The target was a bacterial GCN5-like N-acetyltransferase.

Target sequence: MKPEIVLRPASINDLEILRRWDELPHVIESDPNDDWEWEIELNRDPPWREQFMAEIDGKPFGFLQIIDPTAEESHYWGGVSANLRAIDIWIGEEKYLGQGLGTAMMRWALAHCFAVPAVEAVLIDPLERNVRARRFYERLGFVEVEKRRFGSDDCVVYRLERSLWVEVP

Starting minibinder sequence: RRRNLSKARKILREEGLEALVAYLKRNYDNPKLAEWIVRSAVAWYKREFGGIDEAEAVAYFRRVVG

All structures and changes in binding described here were computed, not measured.

Variant 1 changed W to K at position 36 of the binder and was strongly disfavored by the calculation. In the parent, this helix 3 tryptophan lay against target S74. With lysine, the binder could not be placed reliably, suggesting that a flexible, charged chain was a poor replacement for the broad ring.

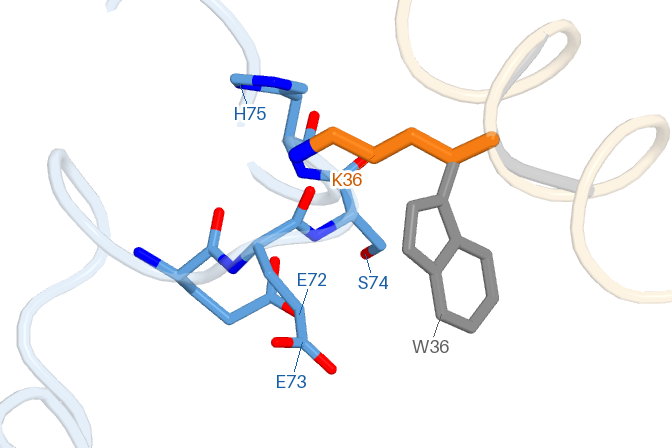
W to K at position 36, overlaid on the parent's pose, with the old side chain gray, the new one orange and target E72, E73, S74 and H75 blue. These views use one predicted model apiece and draw its polar contacts as dashes; some don't hold up in repeat predictions, and the text doesn't count them.

Variant 2 combined L to R at position 5, S to R at position 6 and W to H at position 36, and came out behind in the prediction. The parent's L5 had touched target D35 and E37, and its S6 had hydrogen-bonded to D35. No dependable complex emerged, and the cost could not be assigned to one substitution.

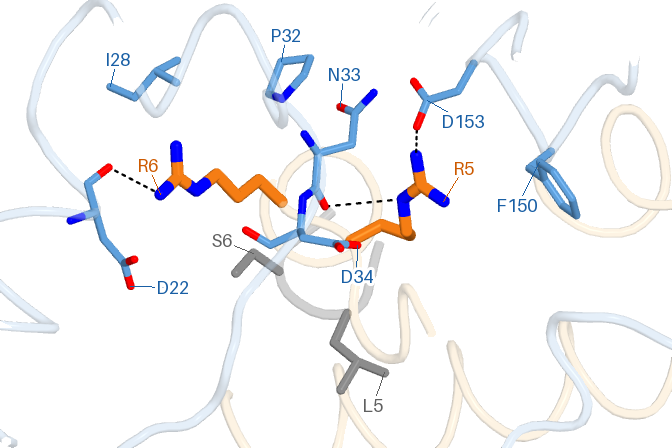
L to R at position 5 and S to R at position 6, near target P32, N33 and D34.

Variant 3 carried R to G at position 1, S to M at position 6 and K to Q at position 32, and was level with the parent by the score. G1 lost the salt bridge to target D34 but kept a backbone hydrogen bond to target D88. M6 exchanged the bond to target D35 for contacts with N33 and D34, and Q32 still met target H75. A new bridge from binder R3 to target D34 may have offset the losses. The parent was kept.

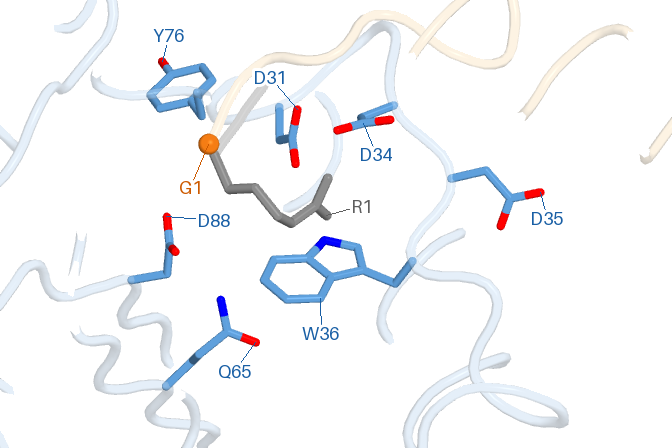
R to G at position 1, with target D34, Y76 and D88.

Variant 4, R to M at position 1, was predicted to be advantageous. Methionine gave up the bridge to target D34 and settled against target I67, E72 and Y76, retaining the backbone bond to D88. Its nonpolar chain probably suited the isoleucine and aromatic ring there. Binder residues 4 to 6 also gained backbone hydrogen bonds with target N33 and D34. This variant became the parent.

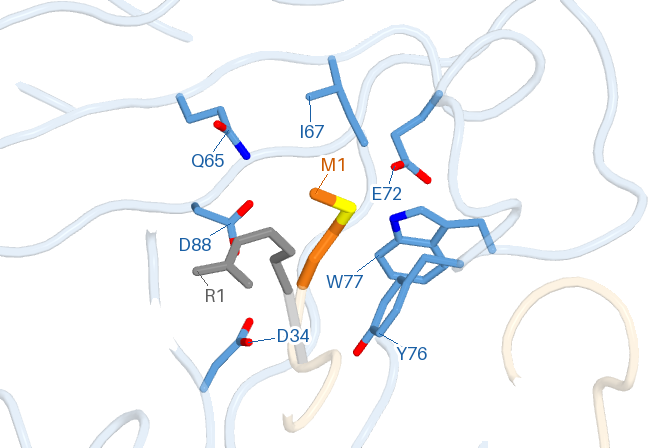
R to M at position 1, among target D34, I67, E72 and Y76.

Variant 5, M to Y at position 1, was predicted to be tolerated, without gain. Tyrosine covered the same patch and added hydrogen bonds to target E72 and D125, while binder N4 and L5 lost contacts with target D34 and E37. The site apparently accepted either large, uncharged side chain. M1 stayed.

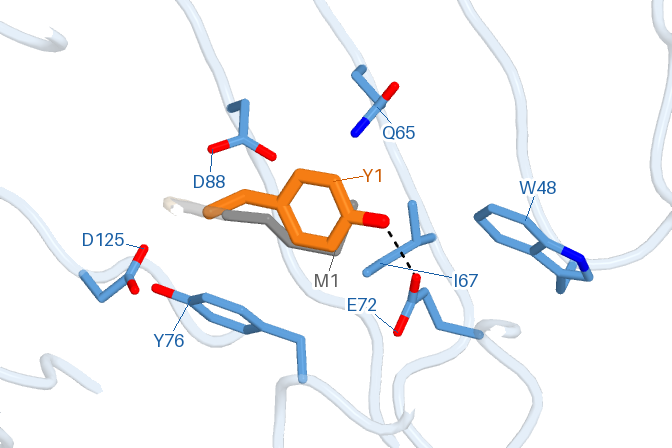
M to Y at position 1, with target I67, E72, Y76 and D125.

Variant 6, W to N at position 36, was far inferior by the score. The parent's tryptophan rested on target E73 and S74, whereas asparagine left the binding mode uncertain. A small amide probably could not cover that surface.

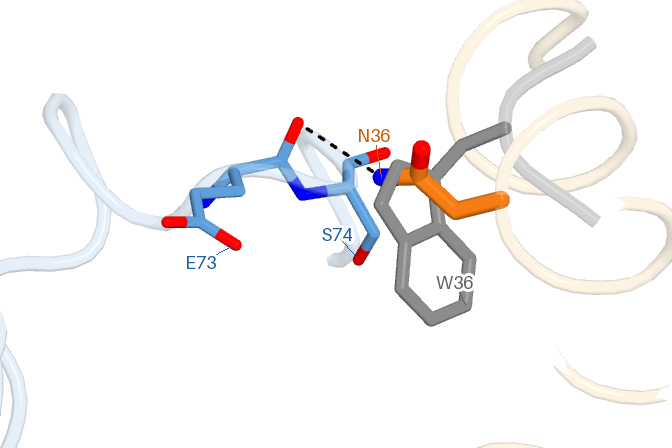
W to N at position 36, beside target E73 and S74.

Variant 7 joined N to L at position 27, L to I at position 33 and R to H at position 47, and fell far behind in the prediction. In the parent, N27 touched target G151, L33 lay against target S74, Y76 and F150, and R47 paired with target E37. Altered branching or lost charge could have mattered, but no trustworthy structure resulted and the effects were not separable.

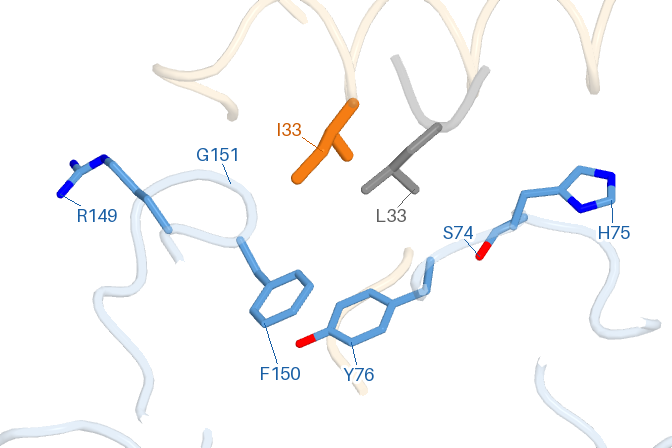
L to I at position 33, near target S74, Y76 and F150.

In variant 8, W to R at position 36 was predicted to be severely damaging. The ring's contacts with target E73 and S74 gave way to an unresolved arrangement. As with lysine, positive charge seemed no substitute for ring packing, despite the nearby glutamate.

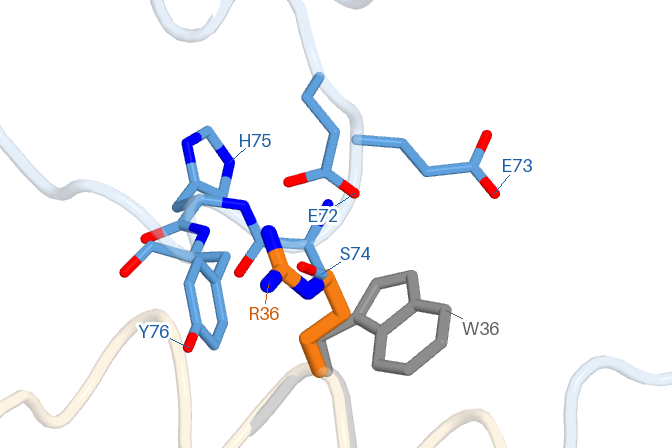
W to R at position 36, overlaid on the parent's pose beside target E73 and S74.

Variant 9 changed R to F at position 9, which the calculation heavily disfavored. This helix 1 arginine had formed salt bridges with target D35 and E37. Phenylalanine had no charge to offer the acidic pair, a likely reason that no convincing complex was found.

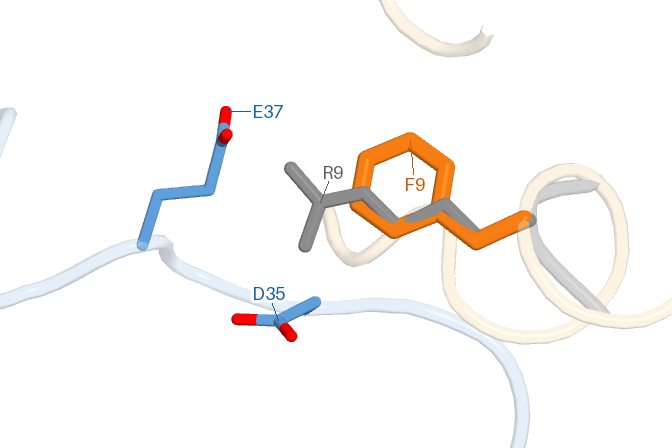
R to F at position 9, overlaid on the parent's pose with target D35 and E37.

Variant 10 brought together L to I at position 5, R to Y at position 9 and S to A at position 40, and was greatly inferior by the score. The parent's L5 had leaned on target D35 and E37, while its S40 only grazed E37. The variant's placement was unreliable. Losing the charge at position 9 was again a plausible cause, though not isolated here.

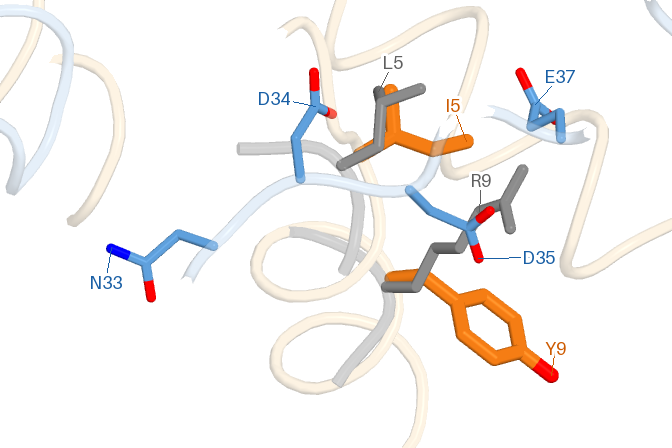
L to I at position 5 and R to Y at position 9, overlaid on the parent's pose near target D35 and E37.

Variant 11, R to N at position 3, came out far behind in the prediction. Arginine had held target D34 through both a backbone hydrogen bond and a salt bridge. The shorter, neutral asparagine yielded no credible pose, suggesting a need for charge or reach in this loop.

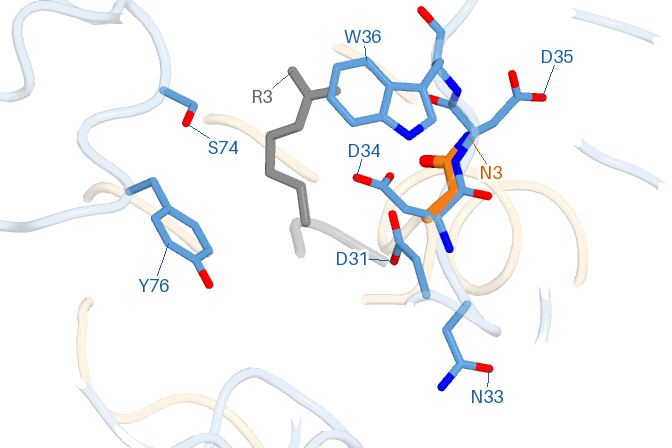
R to N at position 3, overlaid on the parent's pose with target D34, D35 and Y76.

For variant 12, K to Q at position 7, the calculation showed no real preference. Lysine had only brushed target N33 and S152, and glutamine made no lasting contact. Binder residues 3 to 5 lost backbone bonds to target D34 without evident cost. K7 was retained.

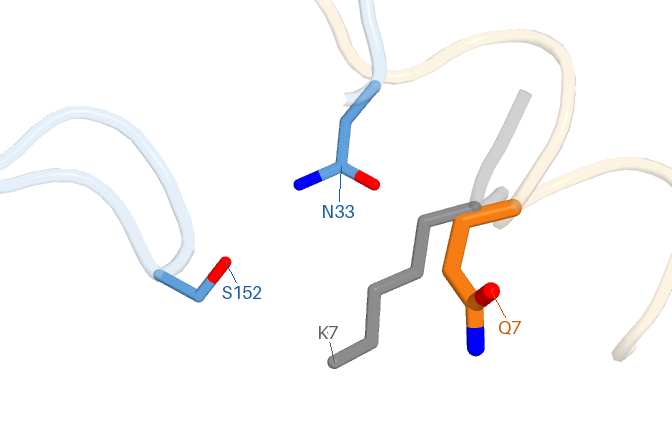
K to Q at position 7, near target N33 and S152.

Variant 13, S to G at position 6, was strongly favored by the calculation. Glycine lost serine's hydrogen bond to the backbone of target D34 but kept the main-chain bond with target N33. Binder M1 gained a backbone bond to target D125, and binder R2 traded some contacts for packing against target D31 and a salt bridge with D153. Removing the side chain may have let the binder's N-terminal loop seat better. G6 was carried forward with M1.

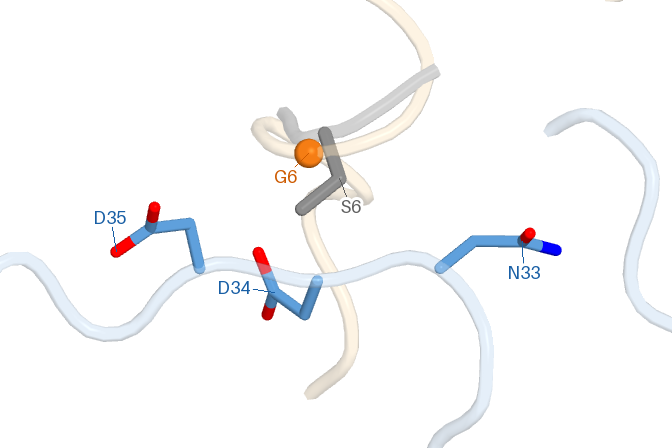
S to G at position 6, beside target N33, D34 and D35.

Variant 14 combined R to N at position 2, N to I at position 30 and L to Y at position 33, and was predicted to be highly damaging. Binder R2 had bridged to target D125 and D153, whereas N2 scarcely reached the target. I30 exchanged a hydrogen bond to the target H75 backbone for contacts with R148 and F150, and Y33 added contacts with target H75 and F150. The lost bridges were a plausible cause, but were not tested alone.

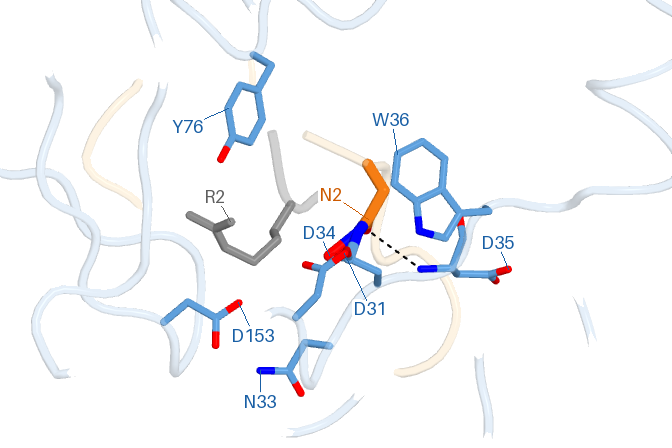
R to N at position 2, with target D31, Y76 and D153.

Variant 15, R to E at position 26, was inferior by the score. Neither side chain at this helix 2 position engaged the target consistently, so the contacts did not explain the result. Longer-range repulsion from the acidic target was one possibility.

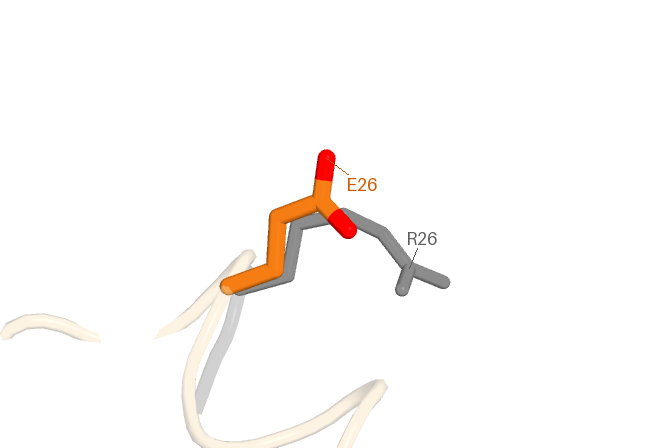
R to E at position 26, with no target residue close enough to draw.

Variant 16 carried R to K at position 9, K to Y at position 32 and S to R at position 40, and came out ahead in the prediction. K9 preserved the bridges to target D35 and E37, and Y32 maintained contact with target H75. Where serine had hardly reached, R40 formed salt bridges with target E37, E41 and E73, although it approached the like-charged target R44. These bridges may have helped, but no substitution could be credited individually. All three entered the parent.

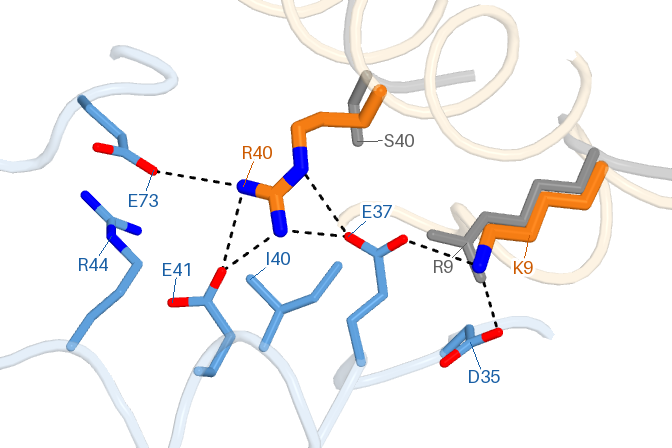
R to K at position 9 and S to R at position 40, with target D35, E37, E41, R44 and E73.

Variant 17 joined G to Y at position 6, W to H at position 36 and R to F at position 47, and was disfavored by the calculation. Y6 kept the backbone bond to target N33, and H36 still lay against target E73 and S74. F47 lost the bridge to target E37, and binder M1 slipped off target I67. Added bulk, a smaller ring or lost charge could each have contributed.

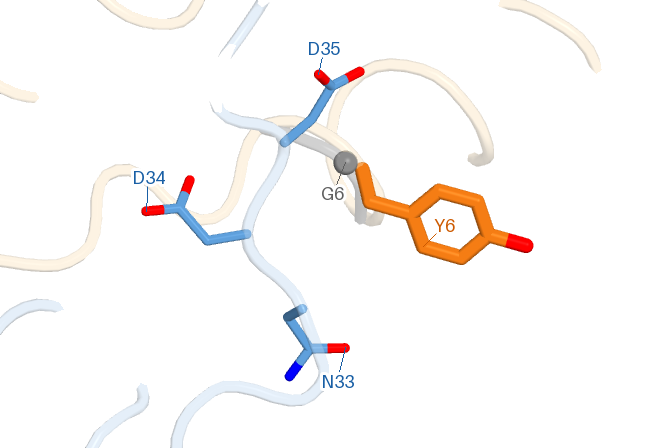
G to Y at position 6, beside target N33, D34 and D35.

Variant 16 was the best overall, differing from the start by M1, G6, K9, Y32 and R40. It was far superior to the start by the score, and its interface was modelled with confidence.

Final sequence: MRRNLGKAKKILREEGLEALVAYLKRNYDNPYLAEWIVRRAVAWYKREFGGIDEAEAVAYFRRVVG

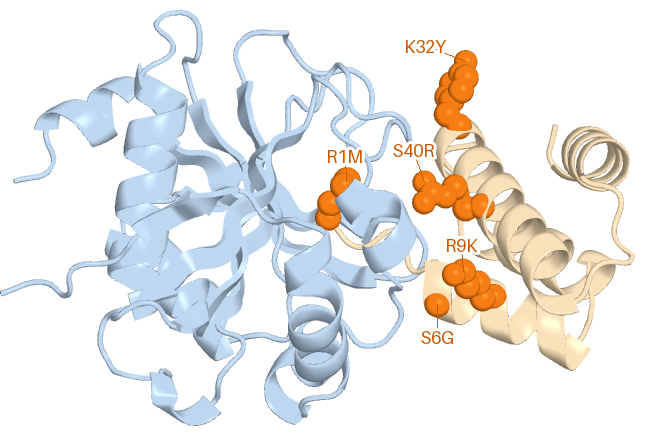
The whole final complex, with the target pale blue, the binder pale orange and side chains that differ from the start as orange spheres.

The predictions favored a binder whose N-terminal segment made backbone hydrogen bonds to target N33, D34, D88 and D125. That segment did best with a large, uncharged side chain, methionine or tyrosine, at position 1 and with glycine at position 6. The target's acidic surface called for arginine at binder position 3 and arginine or lysine at 9. Arginines at 2, 40 and 47 fitted the same pattern, although their evidence came from combined substitutions. On helix 3, tryptophan at 36 was preferred against target E73 and S74, with binder Y32 and L33 covering target H75 and Y76. The clearest things to avoid were lysine, arginine or asparagine at 36, loss of positive charge at 3 or 9 and, less severely, glutamate at 26.